Client: The target is a DUF6514 family protein from Evtepia sp., possibly just one domain of it. Its sequence is: MRKLLLGEADLTEWAGDPLTCRYQLLVRTTPPPVCCESYGISVEIVQTGEREEVWDLTVRPDRIQELAEQLIGGGVTPCSLRDIVEDWL

The starting design is a 71-residue minibinder: MEKRYSFKIFVLYRYIRREFKKIQNKEQLEELKEIAKEEIKKLEEKPLSPKEQRKLYDAKNYLKRKLEKRQ

Where is the site?

Consultant: On the target, it spans helical residues Q70, I72 to G74, C79, S80, D83, I84, E86 and D87, strand residues A9, D10, I45 and E50, and loop residues L11, E13, W14 and G75 to T77. It mixes many acidic side chains with nonpolar ones and exposed backbone. All structures and outcomes here are computational predictions, not laboratory measurements.

Client: Each round makes swaps in the binder and is compared with the baseline, the best design so far. What happens with D58L and K66N, both in helix 3?

Consultant: The starting design has no reliable pose, so neither old residue has known contacts. The pair ranks lower. It trades away two charges, but its placement is also uncertain, leaving no structural explanation.

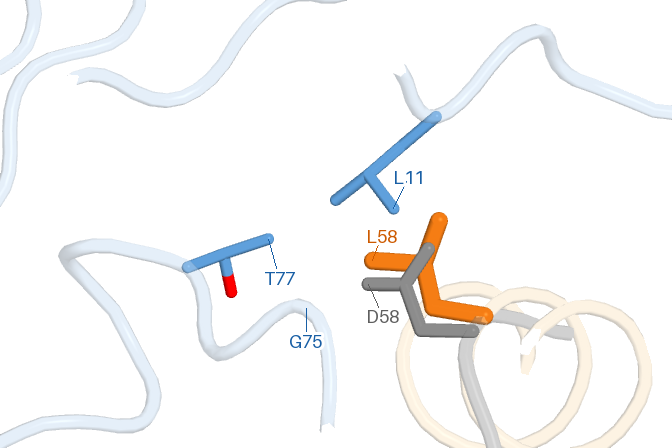
D58L near target L11, G75 and T77, with the old side chain gray, the new one orange and target residues blue. Dashes in these pictures mark polar contacts in a single prediction; the text goes by what most predictions agree on, which may be fewer bonds.

Client: What about F10R in helix 1 with R54Y in helix 3?

Consultant: Again the old residues have no known partners. The calculation disfavors the pair. No dependable pose emerges, and the two effects can't be separated.

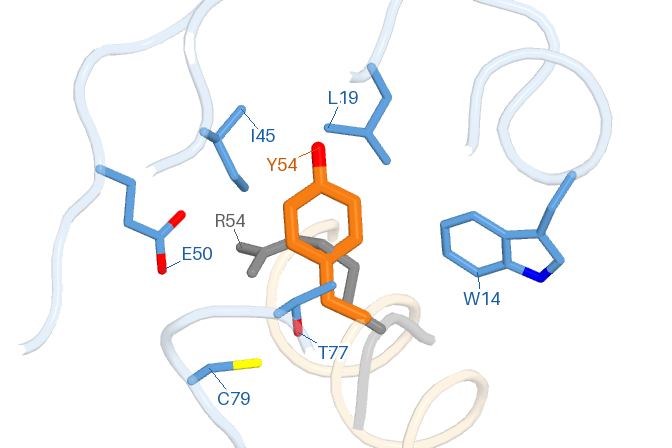
R54Y with target W14, E50, T77 and C79.

Client: And R54T with Y57F?

Consultant: These shorten one helix 3 side chain and take a hydroxyl off another, both without assigned contacts. The variant ranks lower and remains unplaced, so neither swap can be singled out.

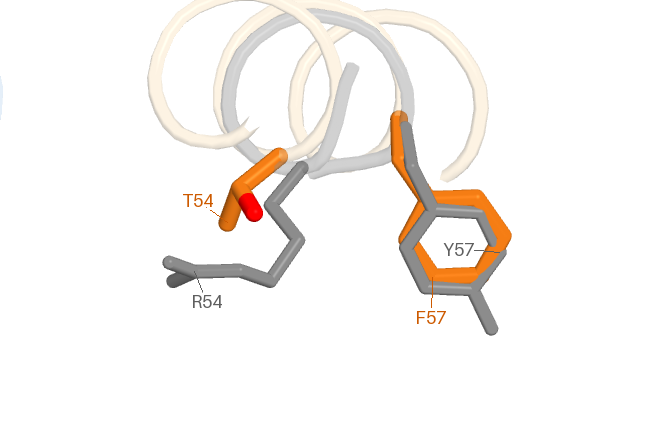
R54T and Y57F, with no target residue close enough to draw.

Client: How do R17L and R65M fare?

Consultant: They replace arginines in helices 1 and 3, whose partners are unknown, with nonpolar residues. This is disfavored, still without a clear pose. Losing positive charge may be unhelpful against an acidic site, though that is only an inference.

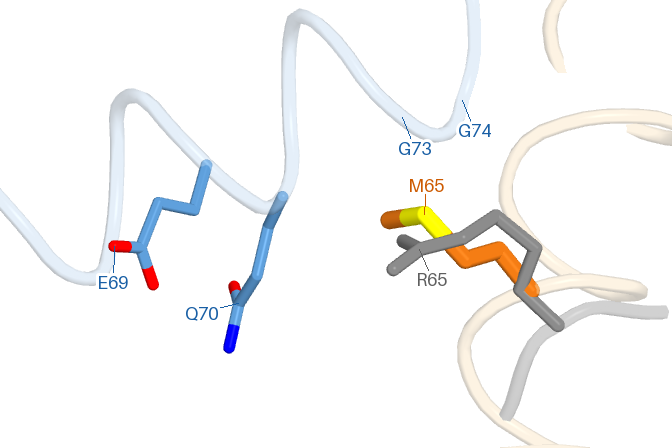
R65M with target E69, Q70, G73 and G74.

Client: What if R65H is the only swap?

Consultant: The unplaced arginine becomes a shorter, mostly neutral ring, and the design ranks lower. The swap itself accounts for that, but no trustworthy contacts show why.

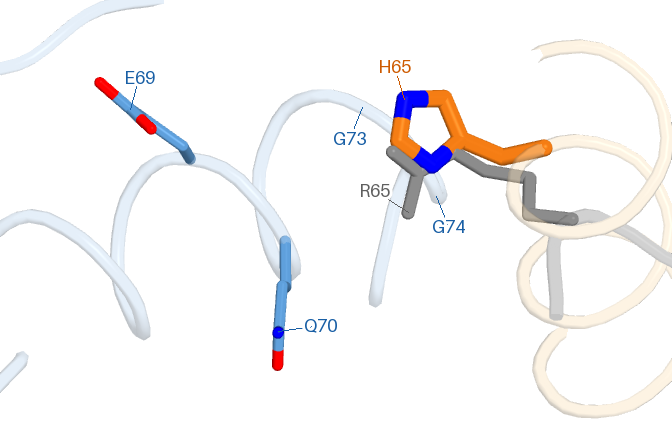
R65H with target E69, Q70, G73 and G74.

Client: What comes of Y13H in helix 1 and E31K in helix 2?

Consultant: Neither old residue has defined contacts. The calculation favors this pair, which becomes the baseline. Now there is a credible pose, with binder H13 against target I84, while binder K31 makes no lasting contact. The smaller ring may fit better, or the charge reversal may suit the acidic target from a distance. Neither is tested alone.

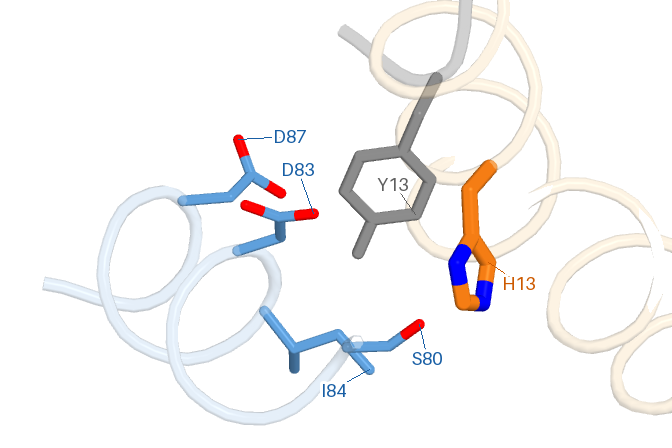
Y13H with target S80, D83, I84 and D87.

Client: Then what does H13F do?

Consultant: The histidine rests on target I84. With phenylalanine there, the design ranks lower and loses its reliable pose. A nonpolar ring would seem to suit isoleucine, so the contacts don't explain this.

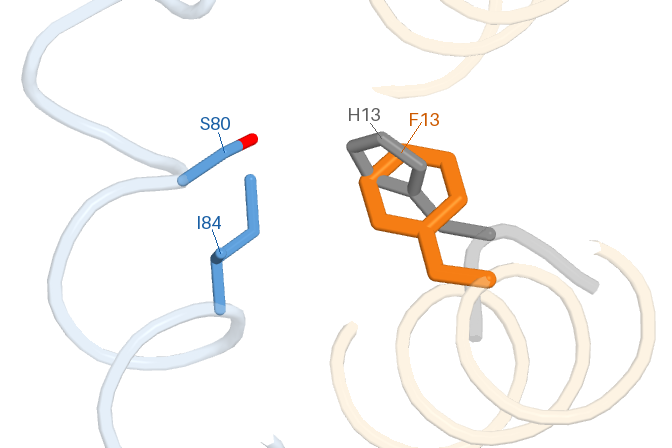
H13F with target S80 and I84.

Client: And R14H together with R54Q?

Consultant: Binder R14 lies against target D87. Binder R54 leans on target W14 and C79 and forms a salt bridge, a pairing of opposite charges, with target E50. The variant ranks far lower, with no settled placement. Removing two long cations beside acids is a plausible cause, though their shares are unknown.

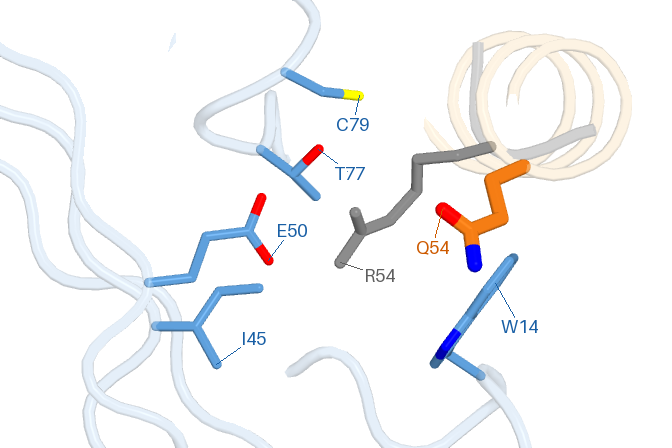
R54Q with target W14, I45, E50, T77 and C79.

Client: What about K21V in helix 1?

Consultant: The lysine only grazes target Q70. The swap is disfavored, and the pose becomes uncertain. So light a contact hardly explains it; the lost charge or valine's poor fit in helices may matter.

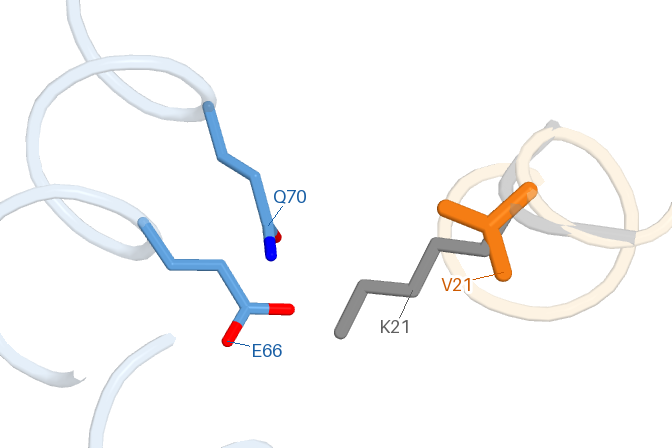
K21V with target E66 and Q70.

Client: How does F10K go?

Consultant: The phenylalanine sits against target D83. Lysine ranks higher and is carried forward. It keeps that contact and adds a salt bridge to target E86, while binder Y62 comes to rest on target Q70. A flexible positive side chain probably suits this acidic patch better than an oily ring.

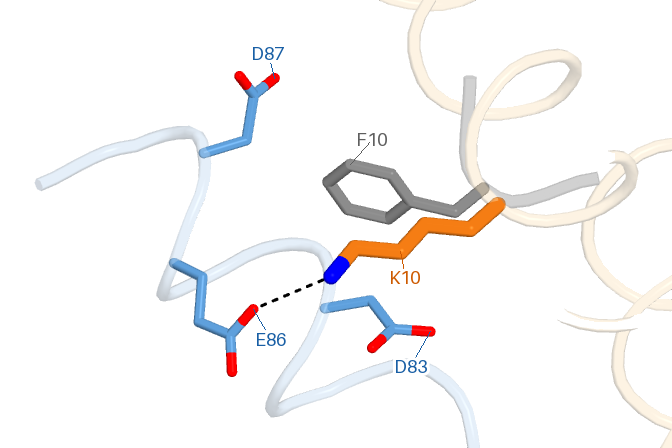
F10K with target D83, E86 and D87.

Client: What happens with M1N and Y57F?

Consultant: Binder M1, in the terminal loop, has no stable contact, and binder Y57 lies on target W14. The pair is favored and joins the baseline. Binder N1 stays out of the interface, while F57 touches target T12 as well as W14. Binder K55 gains contact with target C79, and binder R54 loses a hydrogen bond to target T77. Dropping the hydroxyl may let the ring settle better, but Y57F is never isolated, and it ranked lower alongside R54T.

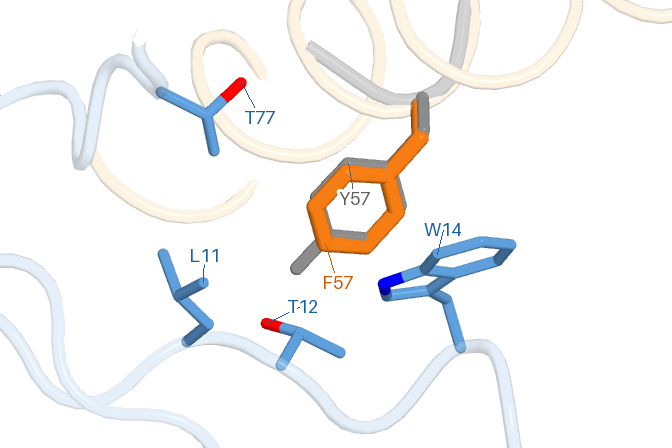
Y57F with target L11, T12, W14 and T77.

Client: And H13F combined with K66N?

Consultant: In this baseline, binder H13 only brushes target S80 and I84, and binder K66 has no steady partner. The combination ranks higher, so both swaps stay. Binder F13 presses on target I84, and N66 just reaches target G74. Binder Y62 gains a hydrogen bond to target Q70 and binder K64 a salt bridge to target E13, while binder F57 leaves target T12.

Both swaps appeared earlier in disfavored variants, H13F on its own. Perhaps the ring helps only once other changes have steadied the pose, or perhaps K66N supplies the gain.

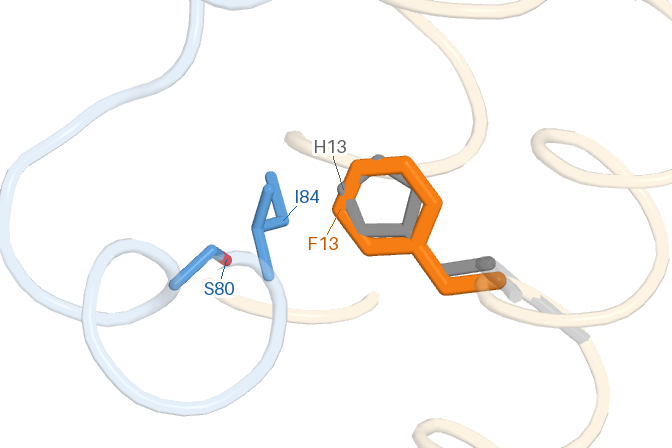
H13F with target S80 and I84.

Client: What do K3N and F57K do?

Consultant: Binder K3, early in helix 1, has no consistent contact, and binder F57 rests on target W14. The calculation strongly disfavors the pair. Binder N3 also finds no partner, while K57 still touches target W14 and adds a hydrogen bond to it involving the backbone. Lysine may replace ring-against-ring packing poorly, though K3N could contribute. An extra hydrogen bond doesn't guarantee better predicted binding.

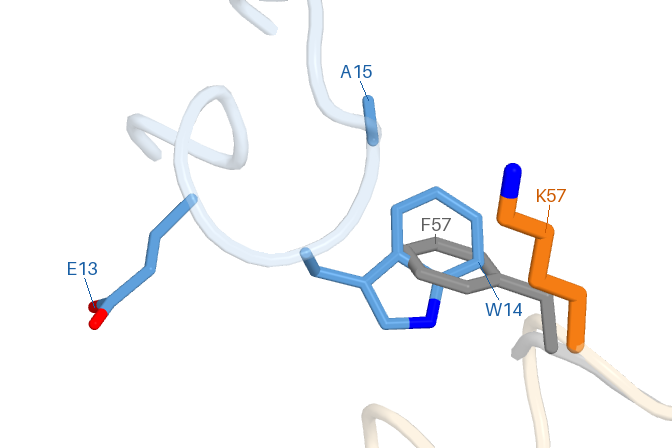
F57K with target E13, W14 and A15.

Client: How does K10R compare?

Consultant: The lysine touches target D83 and pairs with target E86. Arginine ranks about the same, so the baseline keeps lysine. Binder R10 forms salt bridges to target D83, E86 and D87, and binder K21 gains one to target E66. However, binder R18 loses its bridge to target D87, and binder Y62 loses its hydrogen bond and packing with target Q70. The gains and losses seem to cancel.

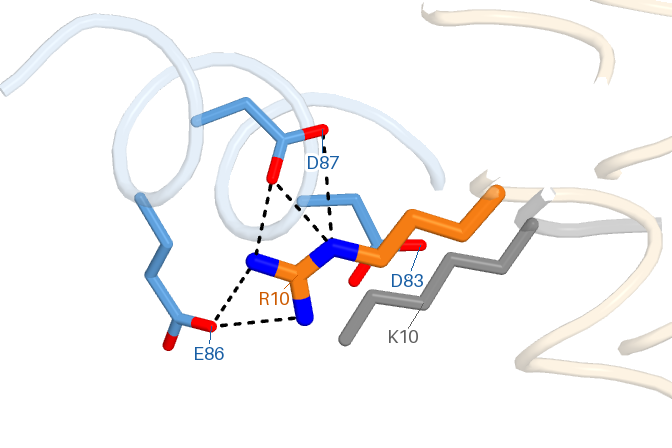
K10R with target D83, E86 and D87.

Client: What about R54H with R65Y?

Consultant: Binder R54 still contacts target W14, C79 and E50. Binder R65 hydrogen-bonds to the backbone of target D10 and lies across target G74 and G75. This variant ranks far lower and has no dependable pose. The rings probably can't reproduce arginine's reach and charge at one or both positions.

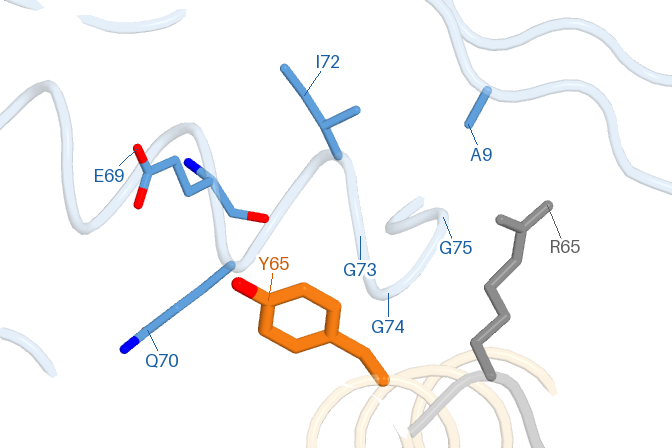
R65Y with target A9, Q70, I72, G73, G74 and G75.

Client: And R54E with R65K?

Consultant: These replace the same arginines, one paired with target E50 and the other bonded to the backbone of target D10. The result is strongly disfavored, and the placement is lost. Glutamate would face a like charge at target E50, and lysine lacks arginine's flat, multi-donor tip. Either could be responsible.

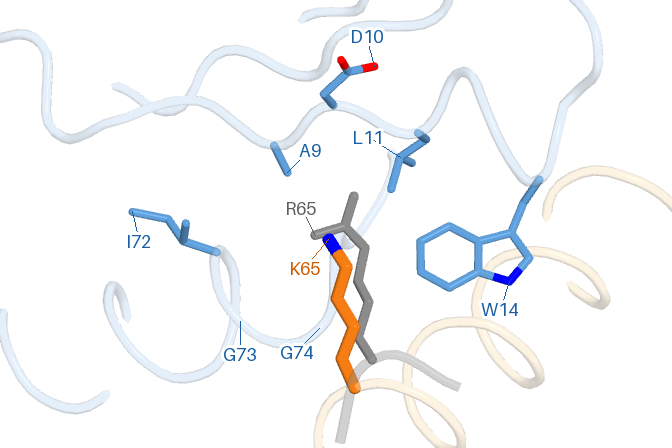
R65K with target A9, D10, L11, W14 and G74.

Client: What does D58R do?

Consultant: The aspartate nestles against target T77 and S80 and hydrogen-bonds to both. Arginine ranks far lower, leaving no reliable pose. A short acceptor probably fits those hydroxyls where a long donor cannot, which also fits the lower rank of the pair containing D58L. Positive charge doesn't suit every part of this acidic target.

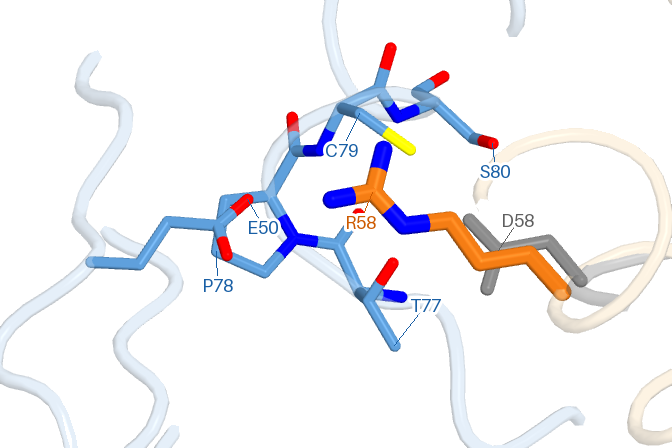
D58R with target E50, T77, C79 and S80.

Client: Which design is best overall?

Consultant: The baseline formed by H13F and K66N ranks far higher than the start and has a confident predicted interface. Relative to the start, it carries M1N, F10K, Y13F, E31K, Y57F and K66N: NEKRYSFKIKVLFRYIRREFKKIQNKEQLEKLKEIAKEEIKKLEEKPLSPKEQRKLFDAKNYLKRNLEKRQ

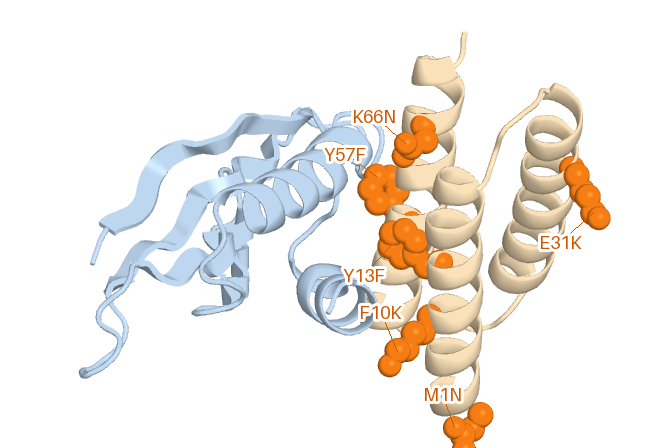
The final complex, with the target pale blue, the binder pale orange and side chains that differ from the start as orange spheres.

Client: So what does this target want from a binder?

Consultant: The predictions favor two contacting helices. In helix 1, they favor positive side chains at binder positions 10, 14, 17 and 18, facing target D83, E86 and D87, with lysine and arginine about equal at 10. Binder F13 covers target I84, though its merit depends on the surrounding sequence.

In helix 3, they favor binder R54 reaching target E50, F57 on target W14, the short D58 bonding to target T77 and S80, and R65 meeting the backbone of target D10. The evidence is most direct for D58, since swaps at 54 and 57 always come with others. Binder K55 and K64 add salt bridges to target D83 and E13, while binder N61, Y62 and K69 meet the target stretch from Q70 to V76, though these five are never swapped.

The predictions argue against replacing binder R54 or R65, putting arginine at 58 or valine at 21, and probably against trading the ring at 57 for lysine. They favor matching each charge to its local partner over simply adding more charges or contacts.